The target is Plasmid-like protein from Pseudomonadota.

Target sequence: MAAVTTSRRPSPLQRRVLIVLAALDAKRPGPVATRDIERVLEQGGDAPVYGPNLRASCRRMEAAGWLRTLRAPNLQLAVELTEAGRGIAEPLFRGQNARLKRHDND

Starting nanobody (VHH), numbered sequentially along its chain: QLQLVESGGGLVQAGGSMRLSCAASGTISVFIMGWHRQAPGKQRELVAKISGNVTYYDDSVKGRFTISRDNTKNTVYLQMNSLKVEDTAVYYCAYYPKYMNLKDYWGQGTQVTVSS

Folding the sequences together gives this model.
């Protein structure tokens, strides 16, 4: 039996985080503070995001190998995609972007 | 609603210094901000990004440029030292990303010209 299952799928919150990180990564490399991810998600008009839940989800994504977490000054948590995380995130971002382009009709 | 207004650009001699400012108007706090630049005939490229207290710099400006933020004024700064002719470009500030449409907000740009 394999020691690690490969069937794991991101939760709805994790999908939202991965999309934000994919959108940033290609043109704007570097780690992002989780507090800023929280604010971006809140500005999207979705349900409020509770900071401790977001941070816990990021640590679970790190355990899954999708993110690395970094300690930033003032004890802030920051994150960036791993290679594996990009593999999951980029298709999600492309799918989201395609839907948005249809709505923009430009 | 979110408006980004750059200021501080202009003409400067090589070796000189200049400070750009980007003020965000409205009630939305500025969280993830960056400076990009576009030289004639080139694509817009990231110069520096700030997220919380975490900063990132393009290799071409490391050690010369410093991004900083004043949260009480919703303002991001780019301090540019030891300027080179190659730094000549229109500098844009950006607010990243708006989740609903995945589009960035950009300022109108401010010209920086470095003369030899």
């Amino acid at each position: 039996m394999a020691a690690v299952t490969t069937s794991r799928r991101p939760s709805p919150l994790q999908r939202r985080v991965l999309i934000v990180l994919a959108a940033l990564d290609a043109k704007r490399p570097g780690p992002v503070a989780t507090r800023d991810i929280e604010r971006v998600l809140e500005q999207g008009g979705d349900a409020p995001v509770y900071g401790p839940n977001l941070r816990a989800s990021c640590r679970r994504m790190e355990a899954a190998g999708w993110l690395r977490t970094l300690r930033a000054p003032n004890l802030q948590l920051a994150v960036e995609l791993t290679e594996a995380g990009r593999g999951i995130a980029e298709p999600l971002f492309r799918g989201q972007n395609a839907r948005l382009k249809r709505h923009d009709n430009d | 609603q979110l408006q980004l207004v750059e200021s501080g650009g202009g003409l400067v001699q090589a070796g000189g210094s200049m400070r750009l400012s980007c003020a965000a108007s409205g009630t939305i706090s500025v969280f993830i901000m960056g400076w990009h630049r576009q030289a004639p005939g080139k694509q817009r490229e990231l110069v520096a990004k700030i997220s919380g207290n975490v900063t990132y710099y393009d290799d071409s400006v490391k050690g010369r440029f410093t991004i900083s933020r004043d949260n009480t004024k919703n303002t991001v700064y780019l301090q540019m030292n030891s300027l080179k002719v190659e730094d000549t470009a229109v500098y844009y500030c950006a607010y990243y990303p708006k989740y609903m449409n995945l589009k960035d907000y950009w300022g109108q740009g401010t010209q920086v010209t470095v003369s030899s």

All structures and binding effects here are model predictions, so experiments might show something different.

## Step 1: N53Y+Y99W+K103G

What happens when the binder takes N53Y in CDR2, with Y99W+K103G in CDR3? The starting design has no reliable placement on the target, so the old residues have no contacts to assign. The combination is expected to hurt. The variant cannot be placed either, leaving the result unexplained. The start remains the parent sequence, the best design so far, on which the next step builds.

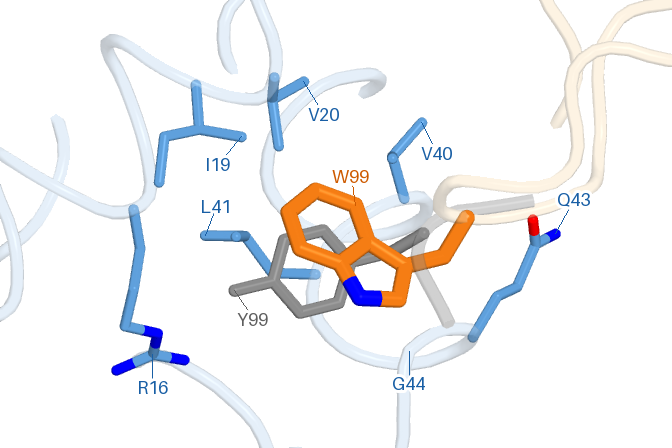
Binder mutation Y99W is shown near target V20, V40 and Q43, with the old side chain gray, the new one orange and target residues blue. Only one of the repeated predictions is pictured each time, with dashes for its possible hydrogen bonds; the text goes by what most predictions agree on, which may be fewer bonds.

## Step 2: Y56S+Y99M+N101V

How does the binder fare with Y56S in CDR2 and Y99M+N101V in CDR3? The partners of the old residues are again unknown. This variant is inferior by the score and is dropped. It also lacks a dependable binding geometry, so contacts offer no explanation.

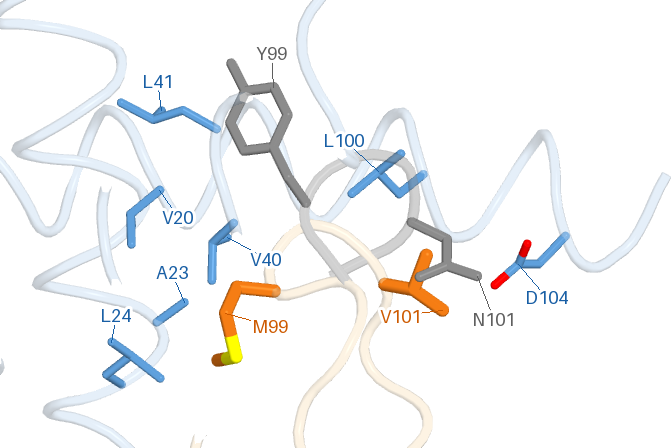
Binder mutations Y99M+N101V are shown with target V20, A23, L24, V40 and L100.

## Step 3: Y99V+M100V

What do two adjacent valines, Y99V+M100V, do in CDR3? They replace larger side chains whose contacts are undefined. The pair is predicted to be beneficial and enters the parent sequence.

The binder now adopts a credible position, with its V99 against target V20, L24 and V40, and its V100 against target G44. A short, branched side chain plausibly suits the nonpolar helical patch around binder position 99, though this step cannot separate the two mutations.

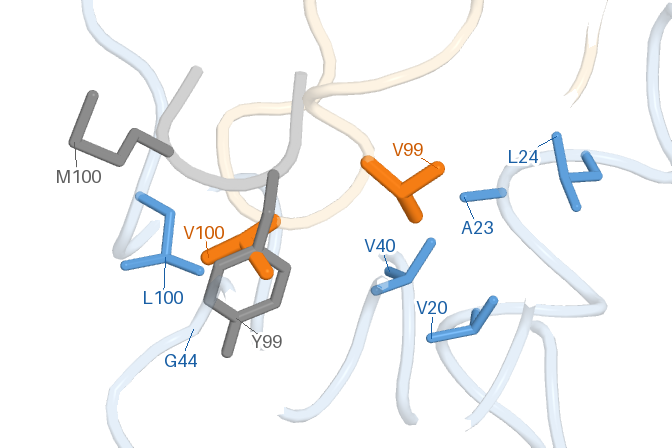
Binder mutations Y99V+M100V are shown near target V20, L24, V40 and G44, with the old binder laid onto the new pose.

## Step 4: V100A+K103Y

What follows from V100A+K103Y, both in CDR3? Binder V100 rests on target G44, while binder K103 has no lasting partner. The variant is far inferior by the score and is set aside. It no longer docks convincingly. Alanine may offer too little packing surface, or tyrosine may disturb the loop.

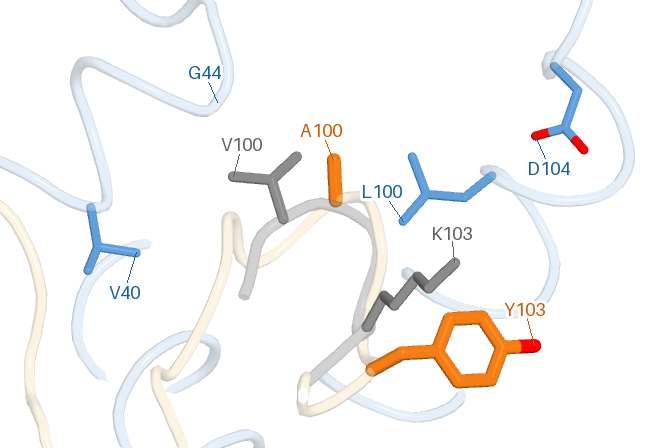
Binder mutations V100A+K103Y appear with target V40, G44, L100 and D104.

## Step 5: V54F

How does CDR2 respond to V54F? The binder's valine lies against target P31, A72 and A78. This mutation is expected to help and is carried forward.

Binder F54 spreads over target A33, L70, R71, A72, Q76, L77 and A78, mostly strand residues. Next to it, binder N53 gains packing and a hydrogen bond with target Q76. The likely reason for the gain is that a flat aromatic ring covers more of this largely nonpolar surface than valine can reach.

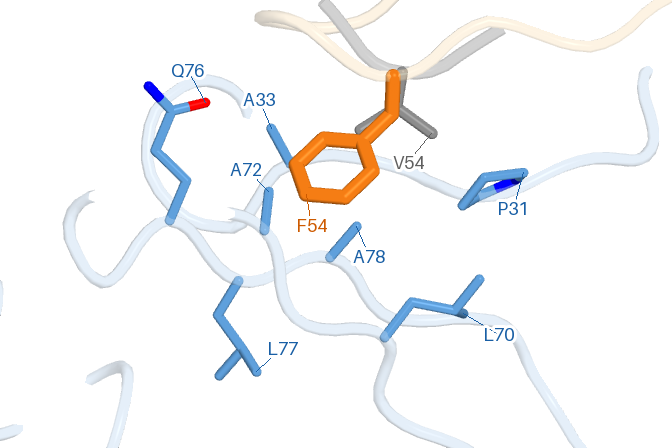
Binder mutation V54F is shown among target P31, A33, L70, A72, Q76, L77 and A78.

## Step 6: N53F+P97A+D104G

What is the effect of N53F in CDR2 together with P97A+D104G in CDR3? Binder N53 hydrogen-bonds to target Q76, binder P97 grazes target L24, and binder D104 forms a salt bridge with target R28. The set is predicted to be strongly deleterious and is not kept. The binder's placement becomes uncertain, perhaps because two polar side-chain interactions are removed at once.

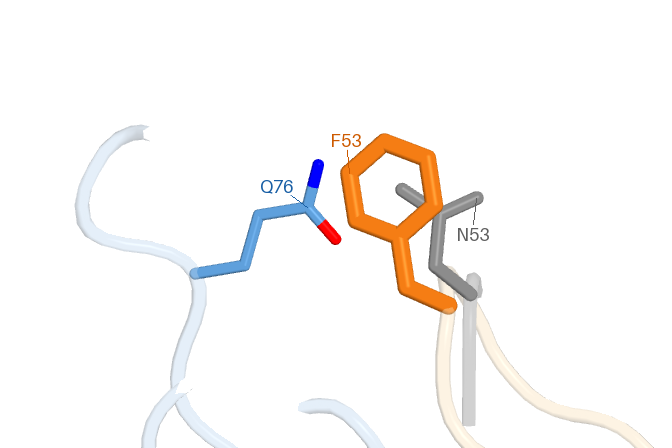
Binder mutation N53F is shown beside target Q76, with the variant laid onto the earlier design's pose.

## Step 7: S29D+Y95L

Where does S29D in CDR1, paired with Y95L in CDR3, leave the design? Binder S29 brushes target Q43, and binder Y95 makes no consistent target contact. The pair is expected to hurt considerably, so the parent sequence stands.

The new D29 only skims target R39. Binder F31 loses its packing on target D36, and binder N53 loses its hydrogen bond to target Q76. These losses suggest shifted loops, possibly because Y95 supports them from within or because the added negative charge is poorly placed.

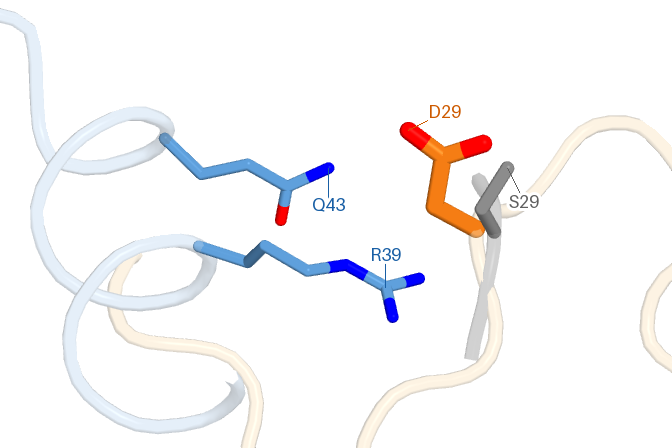
Binder mutation S29D is shown with target R39 and Q43.

## Step 8: I32V+Y96N+N101R

What comes of I32V in CDR1 with Y96N+N101R in CDR3? Binder I32 sits against target V32 and D36, binder Y96 against target L24 and R28, and binder N101 lightly meets target N97 and L100. By the score this variant is far inferior, and it is discarded. No trustworthy complex emerges. Shrinking two packing residues may be the cause, although the added arginine could also contribute.

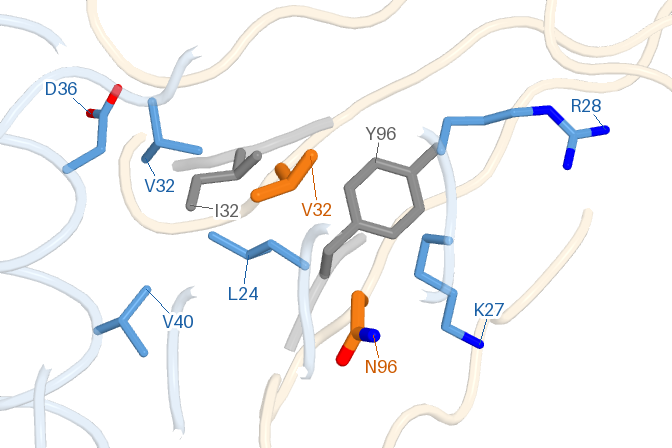
Binder mutations I32V+Y96N appear with target L24, R28, V32 and D36.

## Step 9: P97G

What does P97G do to CDR3? The binder's proline makes only marginal contact with target L24. Glycine is predicted to be beneficial and joins the parent sequence.

Binder G97 itself just grazes target V40 and Q43, but binder V99 regains packing on target L24. The benefit is therefore probably indirect: without proline's ring restricting the backbone, the loop may seat V99 more comfortably.

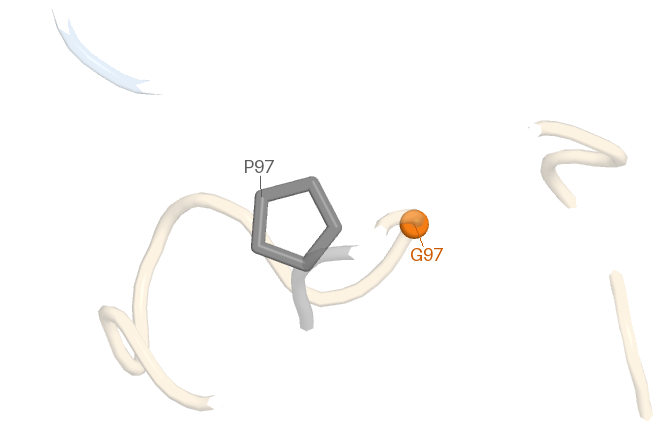
Binder mutation P97G is shown with the old binder laid onto the new pose and no target residue close enough to draw.

## Step 10: F31W+F54M+Y96R

How does F31W+F54M+Y96R, one mutation in each CDR, compare? Binder F31 brushes target D36, binder F54 covers the strand patch along with target P31 and A33, and binder Y96 leans on target R28. The trio is expected to hurt badly and is dropped.

The variant has no reliable position on the target. Losing the F54 ring, bringing a positive charge beside target R28 and enlarging binder residue 31 are all possible causes.

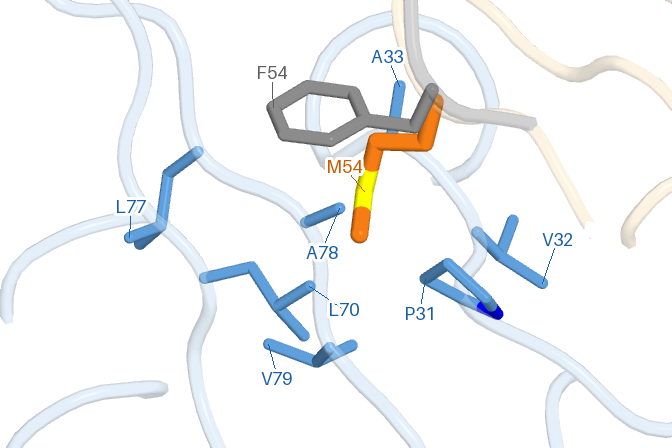
Binder mutation F54M is shown near target P31, A33, L70 and A78, with the variant laid onto the earlier design's pose.

## Step 11: F54W

What changes with F54W alone? Binder F54 contacts target P31, A33, L70 to A72 and Q76 to A78. Tryptophan is inferior by the score, so phenylalanine stays. The larger ring keeps most of these partners but loses target R71 and adds none, suggesting that the patch selects for shape as well as nonpolar area.

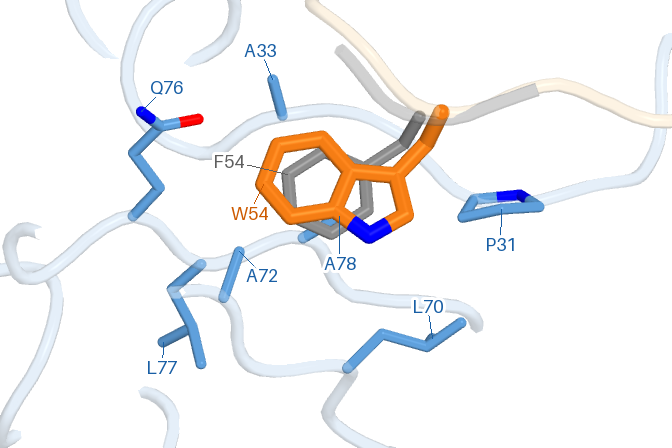
Binder mutation F54W appears among target P31, A33, L70, A72, Q76, L77 and A78.

## Step 12: N53S+Y96I+G97A

What results from N53S in CDR2 plus Y96I+G97A in CDR3? Binder N53 packs and hydrogen-bonds with target Q76, binder Y96 rests on target R28, and binder G97 skims target V40 and Q43. The combination is predicted to be deleterious and is left behind.

Binder S53 bonds to target Q76 through both backbone and side chain, I96 still meets target R28, and A97 grazes target Q43. Binder L102 gains contact with target A23, while framework L46 loses target P29. With so much preserved, the contacts do not clearly explain the decline.

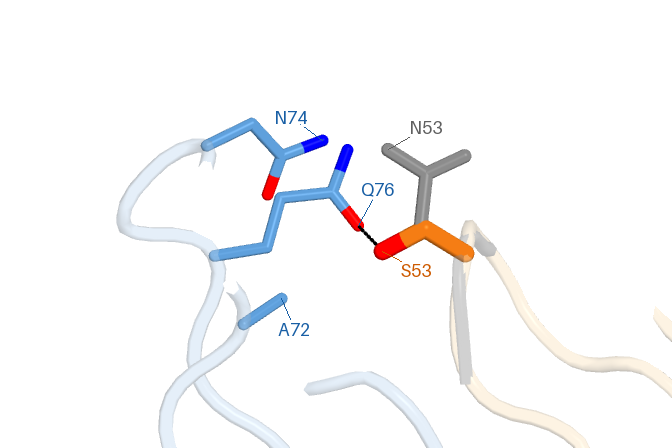
Binder mutation N53S is shown with target A72, N74 and Q76.

## Step 13: K98S

How does the design respond to K98S in CDR3? The binder's lysine has no persistent target partner. The mutation is predicted to be neutral, and the parent sequence keeps K98. Serine lightly touches target Q43, and binder V30 and V100 also settle against that residue. Extra contact there apparently adds little, and the lysine's charge seems dispensable.

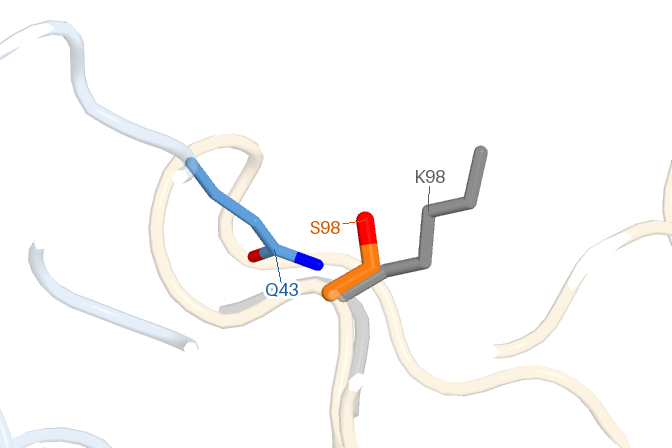
Binder mutation K98S is shown beside target Q43.

## Step 14: G97M+V99W+D104Q

What if CDR3 carries G97M+V99W+D104Q? Binder G97 lies just within reach of target V40 and Q43, binder V99 presses on target L24 and V40, and binder D104 pairs with the charge of target R28. These mutations are expected to hurt greatly and are not adopted.

The binding geometry becomes uncertain. Two bulky side chains may crowd the helical surface, while glutamine cannot supply the salt bridge.

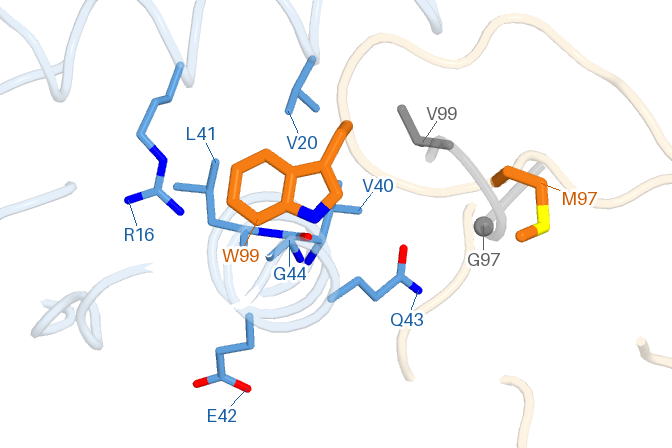
Binder mutations G97M+V99W are shown near target V20, V40 and Q43, with the variant laid onto the earlier design's pose.

## Step 15: V100M

What happens when V100M restores the starting residue in CDR3? Binder V100 now has only faint contact with target Q43 and L100. The two designs are about level by the score, and valine stays.

Methionine lies against target V40, and binder V99 picks up target V20. Since either residue serves at position 100, Y99V probably mattered more in step 3, although the surrounding sequence has since changed.

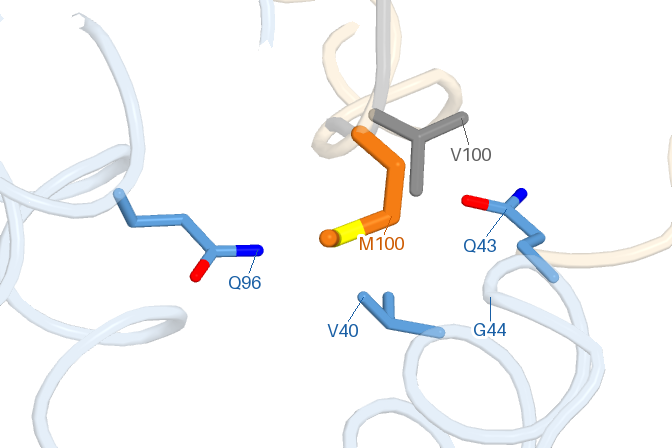
Binder mutation V100M appears with target V40, Q43, G44 and Q96.

## Step 16: F31Y

What does adding a hydroxyl through F31Y do in CDR1? Binder F31 makes glancing contact with target D36. The change is expected to make little difference and is not retained. Tyrosine packs against target D36 and R39, but this fuller contact brings no clear predicted advantage.

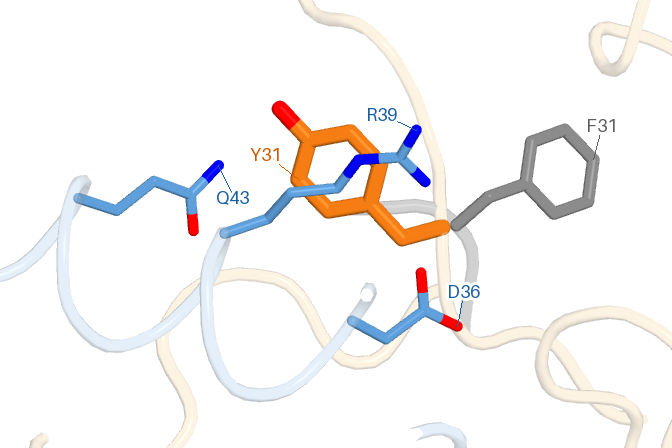
Binder mutation F31Y is shown with target D36, R39 and Q43.

## Step 17: S29Y+F31K+K49N

How do S29Y+F31K in CDR1 and K49N in CDR2 work out together? Binder S29 grazes target R39 and Q43, and binder F31 grazes target D36. Binder K49 hydrogen-bonds to the backbone of target R28, P29 and G30, and rests on G30. The variant is superior by the score and becomes the parent sequence.

Binder Y29 lies along target R39 and Q43 and hydrogen-bonds to target E42. Binder K31 uses its backbone to bond with target D36, and binder N49 bonds to target R28 and the backbone of P29. Binder Y96 adds contact with target K27, binder D104 moves its salt bridge from target R28 to K27, and framework L46 loses contact with target R28. Tyrosine's longer reach and the removal of a positive charge near target R28 may both help, but no single mutation can be credited.

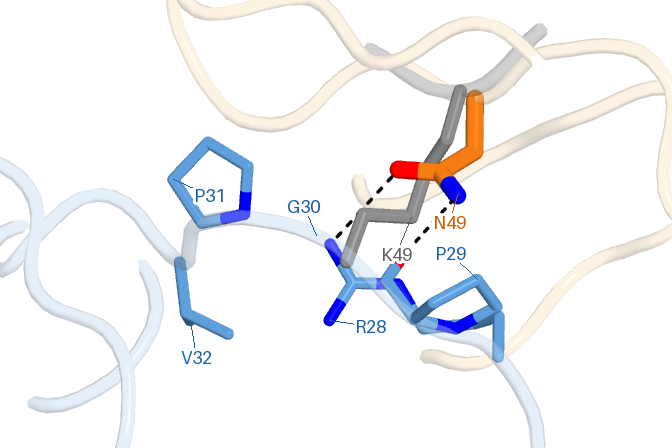
Binder mutation K49N is shown with target R28, P29, G30, P31 and V32.

## The resulting design

Which design ranks highest overall? It is the one from step 17, which carries S29Y+F31K+K49N+V54F+P97G+Y99V+M100V and is far superior to the start by the score, with a confidently predicted interface.

Final sequence: QLQLVESGGGLVQAGGSMRLSCAASGTIYVKIMGWHRQAPGKQRELVANISGNFTYYDDSVKGRFTISRDNTKNTVYLQMNSLKVEDTAVYYCAYYGKVVNLKDYWGQGTQVTVSS

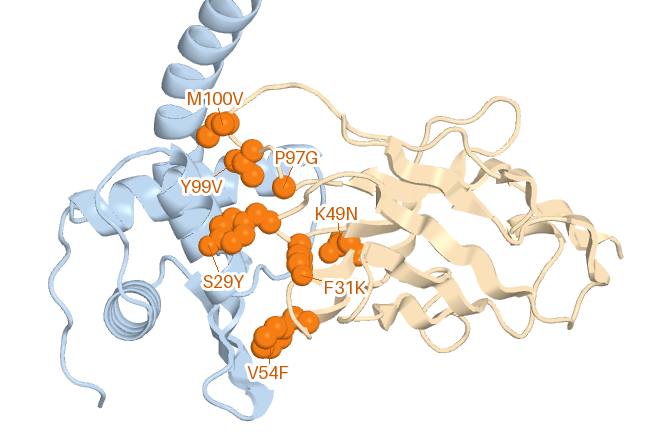
The whole final complex is shown with the target pale blue, the binder pale orange and the side chains that differ from the start as orange spheres.

What does this target want from a binder? The predictions favor two nonpolar anchors: phenylalanine at binder position 54, over the target strands around L70 and A78, and a compact valine at 99, against target L24 and V40. Glycine at 97 appears to help seat that valine. Binder I32, Y56 and Y96 add packing along the target stretch from L24 to D36.

Around these anchors, the favored design places polar partners: binder N53 for target Q76, N49 for target R28, an acidic D104 for target K27, and Y29 for target E42. Target D36 takes hydrogen bonds from binder S51 and the backbones of K31 and G52. Binder positions 31, 98 and 100 tolerate some variation.

The predictions disfavor valine or tryptophan at binder position 54 and proline at 97. Less certainly, because the evidence comes from combined mutations, they also argue against bulky residues at 99, replacing Y95 or Y96, and removing the charge at 104.